# Changing a nanobody against ThiS, mutant by mutant

The target is the sulfur carrier protein ThiS from Fastidiosibacteraceae.

Target sequence: MSTRLEIIVNGEKQQFNNNTSLQDLIDGLGVQLGYSAVALNKNIISKGKYHQHLLKEGDQVDILTPMQGG

Starting nanobody, numbered sequentially along the chain: EVQLVESGGGLVQPGGSLRLSCAASGGSDSDPIMGWFRQAPGKEREFVAAINTVYGSTAYADSVKGRFTISADNSKNTAYLQMNSLKPEDTAVYYCAKLNSRSKNDWGQGTLVTVSS

Co-folded model of the target and the binder:
Amino acid sequence: MSTRLEIIVNGEKQQFNNNTSLQDLIDGLGVQLGYSAVALNKNIISKGKYHQHLLKEGDQVDILTPMQGG
Amino acid sequence: EVQLVESGGGLVQPGGSLRLSCAASGGSDSDPIMGWFRQAPGKEREFVAAINTVYGSTAYADSVKGRFTISADNSKNTAYLQMNSLKPEDTAVYYCAKLNSRSKNDWGQGTLVTVSS
């Protein structure tokens, strides 16, 4: 049994440690705060509230960026 | 195929207001997320605002909080950006975006907003 989570980030499966917050995911991806919008399971999360959301197996994170995927 | 048509751009004096519209048509994409980005001359395209058109949640860039309001009218498949207290630094081409089922943005062609005294 894995202690890692499978998260769908912009439509692609990625692995993260258990206890990863949305803030941790955003920081690890290098996304500039204030230049992108973030949705967790289609719910837009305000900047400053990312740390309140622990990721769960199968969560979908969509990062709206000025450029297509990357 | 989703098509996005922006409108409402124009020339306005500092302190003025404009309301941008983005009408979505075509396609069967069930994703409810729409947003606005902008690109000033010589700068990178940057995020402005986004809305979940079903649940009403929103996010704004820090530079526009308190001045811009994003909203949606689902009966018209249209998102709006109400821009108040406009400043010269808001001058840009404003692009509507809609997150598609492949988690990529579909883009409109843009509408020019010029804030100049």
């Amino acid at each position: 049994m894995s202690t890692r989570l499978e998260i769908i980030v912009n439509g692609e499966k990625q692995q993260f440690n258990n206890n990863t917050s949305l803030q941790d995911l955003i920081d690890g991806l290098g996304v500039q705060l204030g230049y992108s919008a973030v949705a967790l399971n289609k719910n837009i999360i305000s900047k400053g509230k990312y740390h309140q959301h622990l990721l769960k197996e199968g969560d979908q994170v969509d990062i709206l960026t000025p450029m297509q995927g990357g | 195929e989703v098509q996005l048509v922006e409108s409402g751009g124009g020339l306005v004096q500092p302190g003025g207001s404009l309301r941008l519209s983005c009408a979505a048509s075509g396609g069967s994409d069930s994703d409810p997320i729409m947003g606005w980005f902008r690109q000033a001359p010589g700068k990178e395209r940057e995020f402005v605002a986004a809305i979940n058109t079903v649940y009403g949640s929103t996010a704004y860039a820090d530079s526009v909080k308190g001045r811009f309001t994003i909203s949606a009218d689902n009966s018209k498949n249209t998102a709006y950006l109400q821009m108040n207290s406009l400043k010269p630094e808001d001058t840009a081409v404003y692009y509507c975006a809609k997150l598609n089922s492949r988690s990529k943005n579909d883009w409109g062609q843009g509408t020019l907003v010029t804030v100049s005294s």

All structures and binding effects described here are computed, and none has been measured in a laboratory.

## 1. Ile33Tyr + Ala50Tyr + Asn52Tyr + Leu99Arg

In the starting binder, CDR1's Ile33 rests against target Lys42, whose backbone hydrogen-bonds with CDR2's Asn52. Binder Ala50 grazes target Ala37 and Ile44, and CDR3's Leu99 lies against target Asp62.

This mutant comes out behind in the prediction, so the starting design remains the baseline. No reliable bound arrangement emerges. Three new aromatic rings may crowd the interface, but no single change can be blamed.

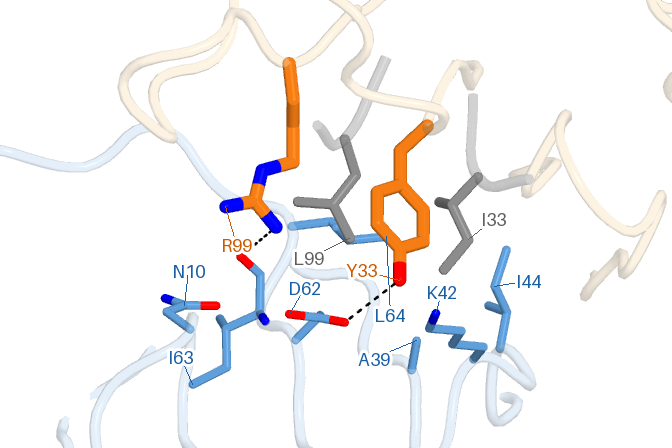
Ile33Tyr and Leu99Arg, with old side chains in gray, new ones in orange and target residues, including Lys42, Ile44 and Asp62, in blue. Dashes in these pictures mark polar contacts in a single prediction; a bond that most other predictions lack is treated as absent in the text.

## 2. Asp31Glu

Asp31 in CDR1 leans on target Lys42 and forms a salt bridge with it.

Predicted binding is essentially unchanged, and the baseline keeps aspartate. Glutamate makes both contacts too, suggesting that the lysine accepts an acid of either length. Elsewhere, binder Lys104 leaves target Gly69.

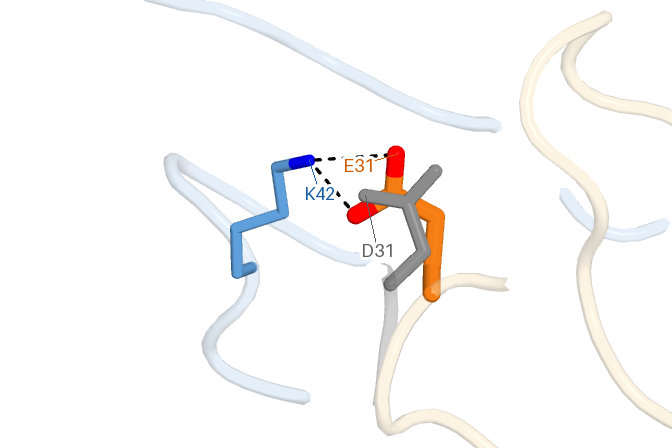
Asp31Glu beside target Lys42.

## 3. Ile33Pro

Binder Ile33, another neighbor of target Lys42, becomes proline.

The change is predicted to diminish binding and is dropped. The mutant's placement is too uncertain to read contacts from. Proline restricts the backbone and removes its amide hydrogen, so it may distort this end of CDR1.

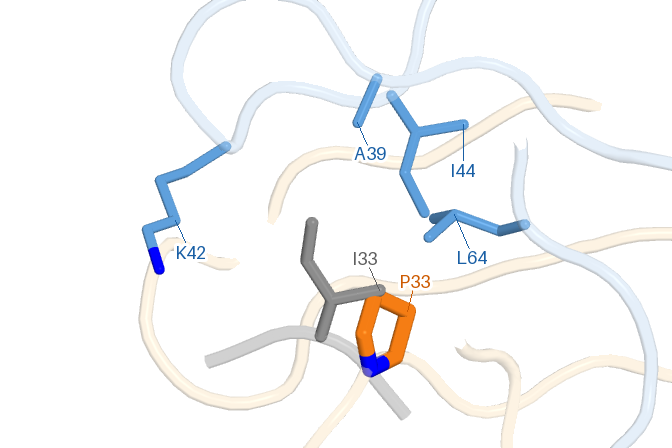
Ile33Pro with target Ala39, Lys42, Ile44 and Leu64.

## 4. Asn105Phe

Asn105 in CDR3 makes a hydrogen bond to the backbone of target Thr65.

Predicted binding is stronger, and Phe105 joins the baseline. The hydrogen bond is gone, but the ring settles against target Leu64 and Gln68, while binder Ser103 gains a bond to the backbone of target Gly11. Covering the hydrophobic leucine probably repays the lost polar contact.

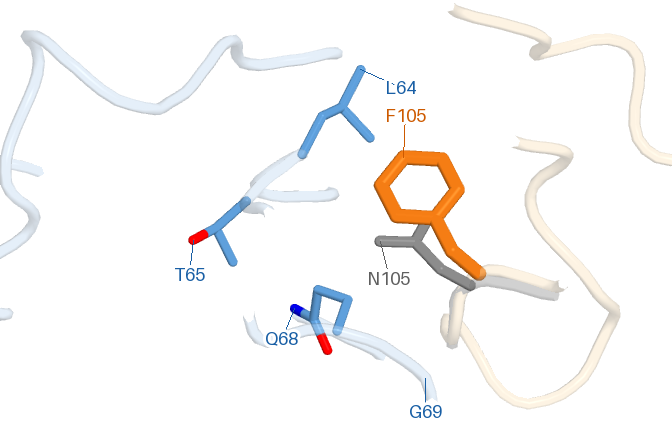
Asn105Phe among target Leu64, Thr65, Gln68 and Gly69.

## 5. Lys104Arg

Lys104 in CDR3 lies against target Gly69, near the end of that chain.

The prediction puts this mutant level with the baseline, so lysine stays. Arginine only brushes target Gln68. It preserves the charge and apparently finds little use for its larger head group.

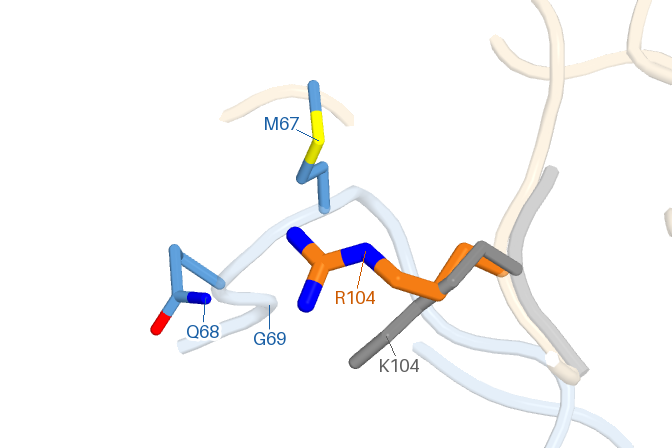
Lys104Arg near target Met67, Gln68 and Gly69.

## 6. Ala59Val

Ala59 in CDR2 makes only glancing contact with target Ile44 and Ile45.

With valine, predicted binding is weaker, and alanine is retained. Val59 does press against target Ile44, but binder Ser57 loses its hydrogen bonds to target Asn43 and the Ile44 backbone, and binder Phe37 comes off target Leu64. The branched side chain may wedge the surfaces apart.

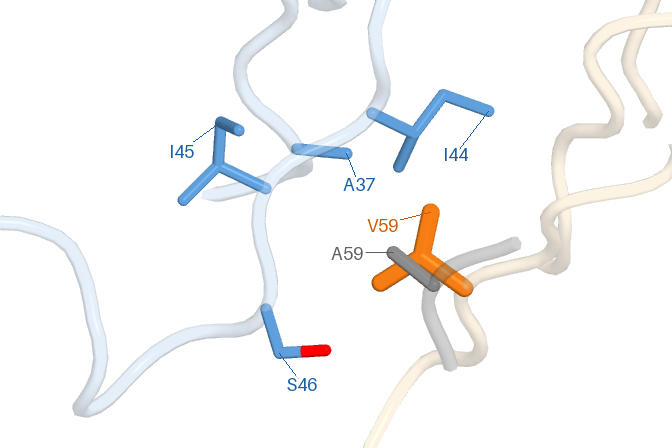
Ala59Val with target Ala37, Ile44, Ile45 and Ser46.

## 7. Ile33Val + Ser57Asn + Leu99Asp + Phe105Gln

In the baseline, binder Ile33 touches target Lys42 and Leu64, and binder Ser57 hydrogen-bonds to target Asn43 and the Ile44 backbone. In CDR3, Leu99 meets target Asp62, and Phe105 covers target Leu64 and Gln68.

The mutant comes out far behind in the prediction and is discarded. It has no dependable docked position. Placing an acid beside target Asp62 and uncovering Leu64 are both plausible costs, though neither is tested alone.

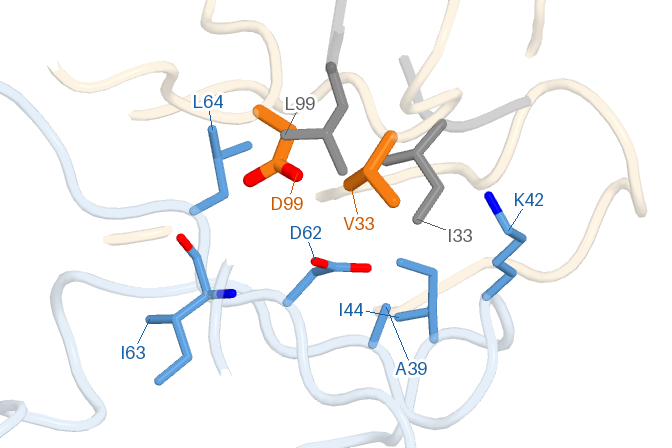
Ile33Val and Leu99Asp near target Lys42, Asp62 and Leu64.

## 8. Tyr55Asp

Tyr55 in CDR2 has no consistent partner on the target.

Aspartate here is predicted to boost binding and is carried forward. It hydrogen-bonds to target Asn43, which binder Ser57 releases, and binder Phe37 loses contact with target Leu64. A short hydrogen-bond acceptor seems better placed for the asparagine's amide than the long tyrosine.

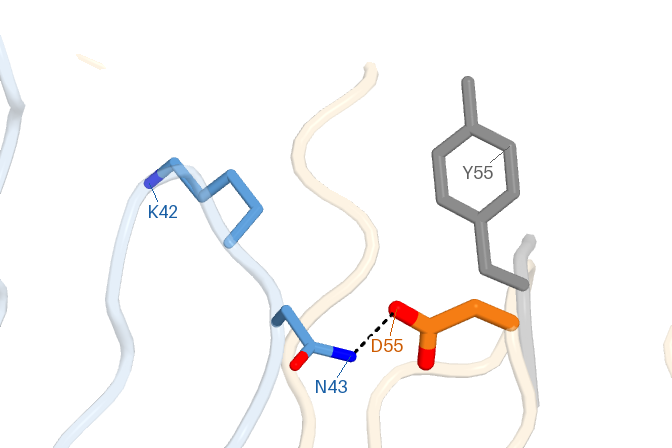
Tyr55Asp beside target Lys42 and Asn43.

## 9. Lys104Arg

In the baseline carrying Asp55, binder Lys104 makes no lasting target contact.

Swapping it for arginine leaves predicted binding about the same, and the change is not kept. Arg104 now rests on target Gln68, but a contact with this possibly mobile tail appears to add little.

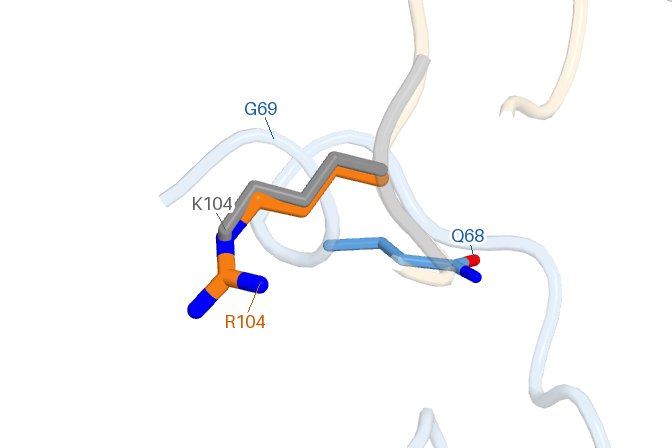
Lys104Arg with target Gln68 and Gly69.

## 10. Asn52Leu

Binder Asn52 hydrogen-bonds to the backbone of target Lys42 and sits against target Ile44.

Predicted binding is much weaker, so asparagine stays. Leucine still touches Ile44, but its side chain cannot hydrogen-bond. Binder Asp55 and Ser57 also lose their bonds to the target, and binder Asp31 no longer nestles against Lys42. A new bond from binder Ser103 to target Asp62 does not compensate. Since the two residues are similar in size, the amide probably matters by holding CDR2 in register.

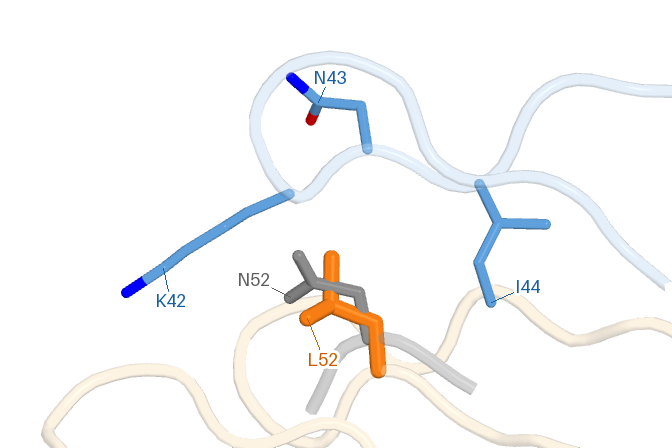
Asn52Leu alongside target Lys42, Asn43 and Ile44.

## 11. Pro32Phe + Ala50Ile + Asn52His + Ser103Lys

Binder Pro32 and Asn52 both engage target Lys42, and binder Ala50 skims target Ile44 and Leu64. Ser103 in CDR3 touches target Asn10 and bonds to the Gly11 backbone.

Together these changes are predicted to diminish binding sharply, and none is kept. The complex cannot be modelled with confidence. All four side chains grow, so crowding is a reasonable guess, along with loss of the Asn52 amide.

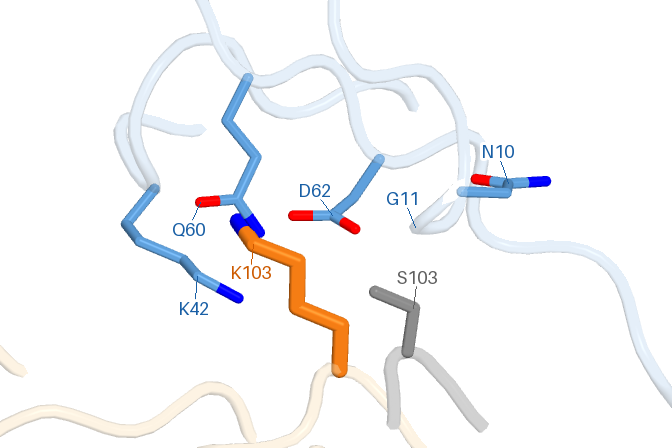
Ser103Lys, overlaid on the baseline's pose, near target Asn10, Gly11, Lys42 and Asp62.

## 12. Pro32Leu

Pro32 in CDR1 holds its ring against target Lys42.

The leucine mutant falls behind in the prediction and is set aside. Leu32 scarcely reaches the lysine, and binder Asp31 loses its close fit there too. Binder Ser103 trades its bond to target Gly11 for one to target Asp62. Proline's rigidity may be what shapes CDR1 around Lys42.

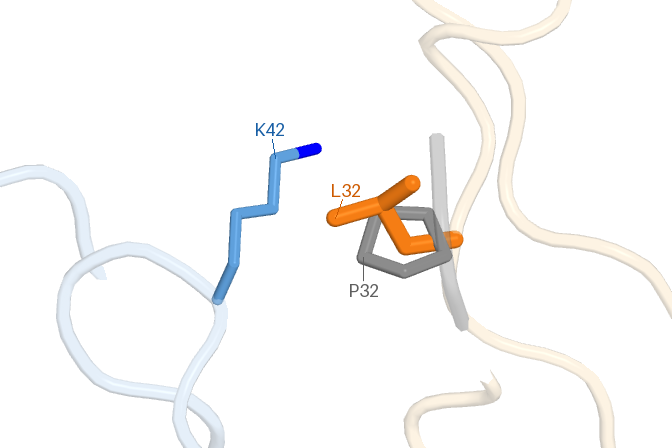
Pro32Leu next to target Lys42.

## 13. Pro32Glu + Ile33Thr + Asn52Ala + Ser57Gly

Binder Pro32 and Ile33 contact target Lys42, with Ile33 also reaching target Leu64. Binder Asn52 and Ser57 bond to the target backbone at Lys42 and Ile44, respectively.

Predicted binding is far weaker, and the baseline stands. No trustworthy pose is available to inspect. Alanine and glycine cannot make those side-chain hydrogen bonds, which may contribute, and an extra acid near Lys42 does not rescue the combination.

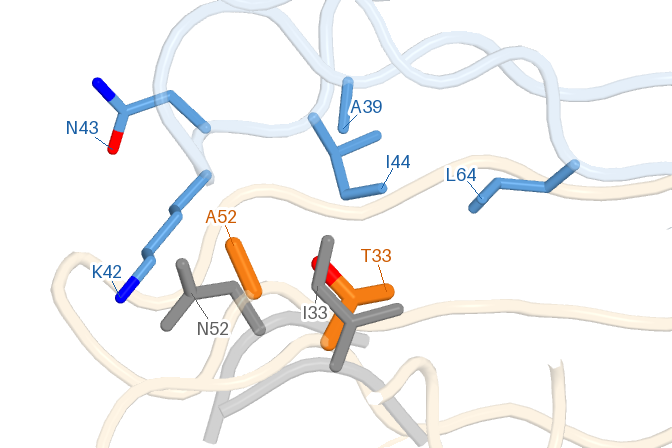
Ile33Thr and Asn52Ala with target Lys42, Asn43, Ile44 and Leu64.

## 14. Asp31Glu + Thr58Ile + Ser103Arg + Phe105Trp

Binder Asp31 pairs with target Lys42, while CDR2's Thr58 just grazes target Ile44. In CDR3, Ser103 contacts target Asn10 and Gly11, and Phe105 rests on target Leu64.

This mutant comes out ahead in the prediction, and all four changes enter the baseline. Glu31 keeps the salt bridge, and Ile58 remains peripheral. Arg103 still touches Asn10, forms a salt bridge with target Asp62 and bonds through its backbone to target Gln68, although it sits near the like-charged Lys42. Trp105 spans target Leu64, Pro66 and Gln68 and hydrogen-bonds to the Thr65 backbone. The binder's own Asp62 gains contact with target Gly34, including a bond between backbones.

The CDR3 pair looks the likeliest source of the gain, with tryptophan offering both a ring and a hydrogen-bond donor, but the contributions are not separated.

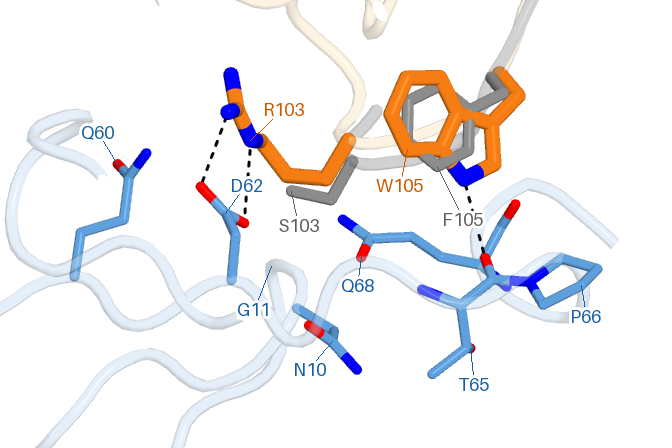
Ser103Arg and Phe105Trp among target Asn10, Asp62, Thr65, Pro66 and Gln68.

## 15. Glu31Val

Binder Glu31 forms a salt bridge with target Lys42.

Valine is predicted to diminish binding, so glutamate remains. Val31 hardly meets the lysine, binder Pro32 slips off it, and binder Asp62 leaves target Gly34. New contacts from binder Ile33 and Arg103 do not make up the difference. With aspartate and glutamate performing alike earlier, negative charge seems to be what counts here.

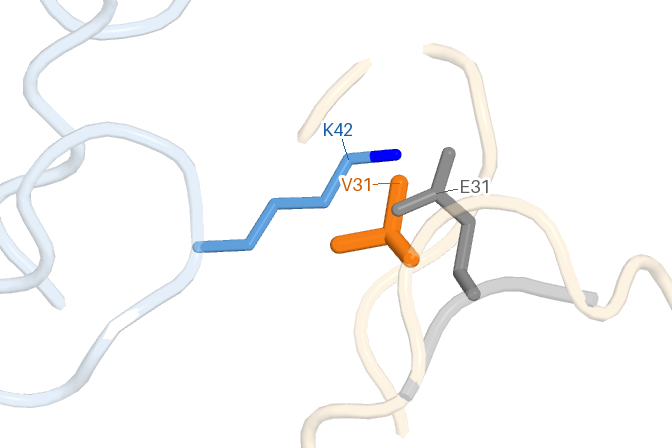
Glu31Val beside target Lys42.

## 16. Ala50Asp

Ala50 in CDR2 lightly touches target Ile44 and Leu64.

Predicted binding becomes much weaker, and the change is rejected. The mutant finds no convincing position on ThiS. A carboxylate facing two hydrophobic side chains would probably have to shed water without gaining a partner, so even a lightly contacting position can be restrictive.

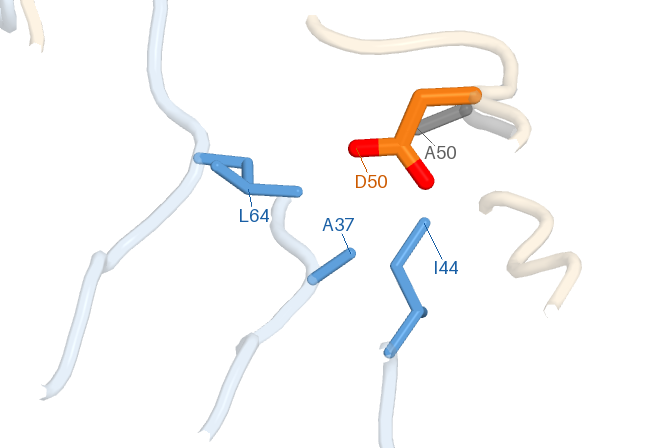
Ala50Asp, superimposed on the baseline's pose, with target Ala37, Ile44 and Leu64.

## 17. Glu31Ala + Ile33Thr + Ala59Val + Leu99Ile

Binder Glu31 and Ile33 engage target Lys42. Binder Ala59 brushes target Ala37 and Ile44, while CDR3's Leu99 lies against target Asp62 and Gln68.

The prediction places this mutant far behind the baseline, which is retained. Its contacts cannot be assigned reliably. Removing the acid at 31 and introducing Val59 were each unfavorable alone, so their costs may combine here.

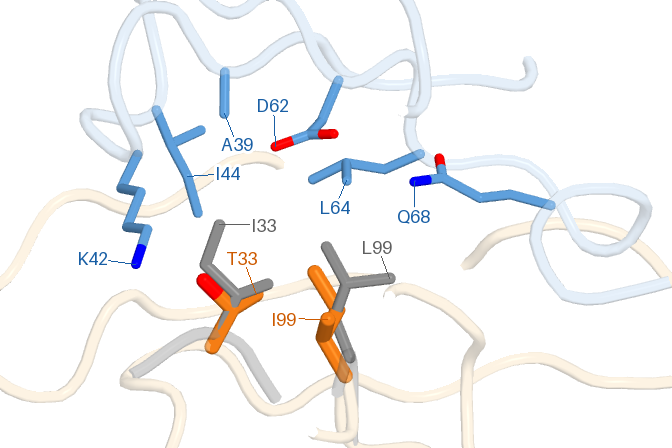
Leu99Ile and Ile33Thr, laid over the baseline's pose, near target Lys42, Asp62, Leu64 and Gln68.

## 18. Glu31Asp + Ile58Thr + Arg103Gly + Trp105Phe

Binder Glu31 and Arg103 form salt bridges with target Lys42 and Asp62, respectively. Binder Ile58 skims target Ile44, and CDR3's Trp105 contacts target Leu64, Thr65, Pro66 and Gln68.

Predicted binding is weaker, and the changes are dropped. Asp31 keeps its salt bridge, and Thr58 stays marginal. Gly103 retains the backbone bond to Gln68 but cannot pair with target Asp62, while Phe105 holds only Leu64 and Gln68. Binder Asp62 and Leu99 also release target Gly34 and Gln68, respectively. The thinner CDR3 interface is the likely cause, though positions 103 and 105 again change together.

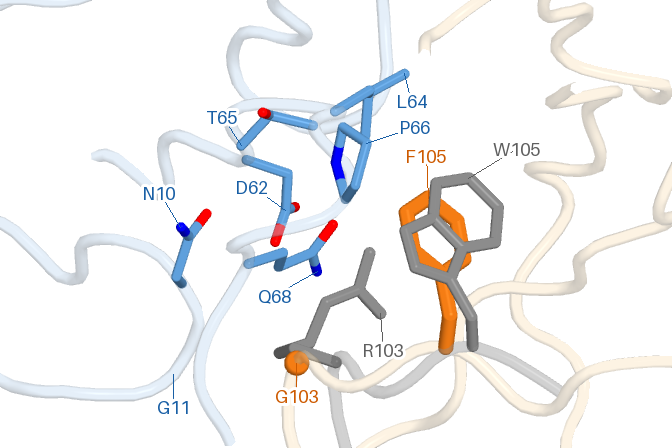
Arg103Gly and Trp105Phe with target Asp62, Leu64, Thr65, Pro66 and Gln68.

## 19. Lys104Arg

Binder Lys104, now between Arg103 and Trp105, touches target Gly69.

The prediction shows no appreciable difference, and lysine is kept. Arginine only grazes target Gln68, Gly69 and Gly70, while binder Trp105 leaves Gln68 and binder Asp62 leaves target Gly34. The contacts do not explain why these losses cost so little.

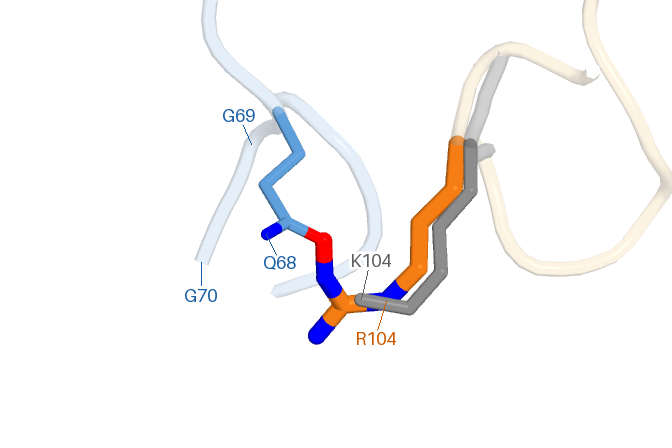
Lys104Arg near target Gln68, Gly69 and Gly70.

## What the predictions favor against ThiS

The best design carries Asp31Glu + Tyr55Asp + Thr58Ile + Ser103Arg + Asn105Trp. Its predicted binding is much stronger than the starting nanobody's, and its interface is modelled with confidence.

Final sequence: EVQLVESGGGLVQPGGSLRLSCAASGGSDSEPIMGWFRQAPGKEREFVAAINTVDGSIAYADSVKGRFTISADNSKNTAYLQMNSLKPEDTAVYYCAKLNSRRKWDWGQGTLVTVSS

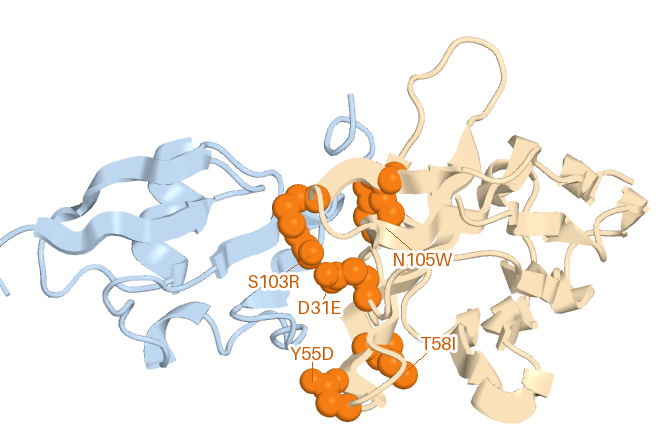
The whole final complex, with ThiS in pale blue, the nanobody in pale orange and side chains that differ from the start as orange spheres.

Around target Lys42, Asn43 and Ile44, the predictions favor an acid at binder position 31, supported by Pro32 and Ile33, plus short hydrogen-bonding side chains in CDR2: Asn52, Asp55 and Ser57.

Along target Asp62 to Gln68, they favor an aromatic residue at binder position 105 over target Leu64. The best combination has Trp105, with Arg103 and Leu99 meeting target Asp62. Lysine and arginine serve about equally at 104. The framework, never varied here, completes the interface: Phe37, Arg45 and Trp107 contact target Pro66, Phe47 covers target Tyr35 to Ala37, and binder Asp62 pairs with target Lys47.

The changes to avoid, as far as these predictions go, are removing the charge at 31, disturbing the Pro32 and Ile33 pair, trading Asn52's amide for a hydrophobic group, putting an acid at 50 and adding branched bulk at 59.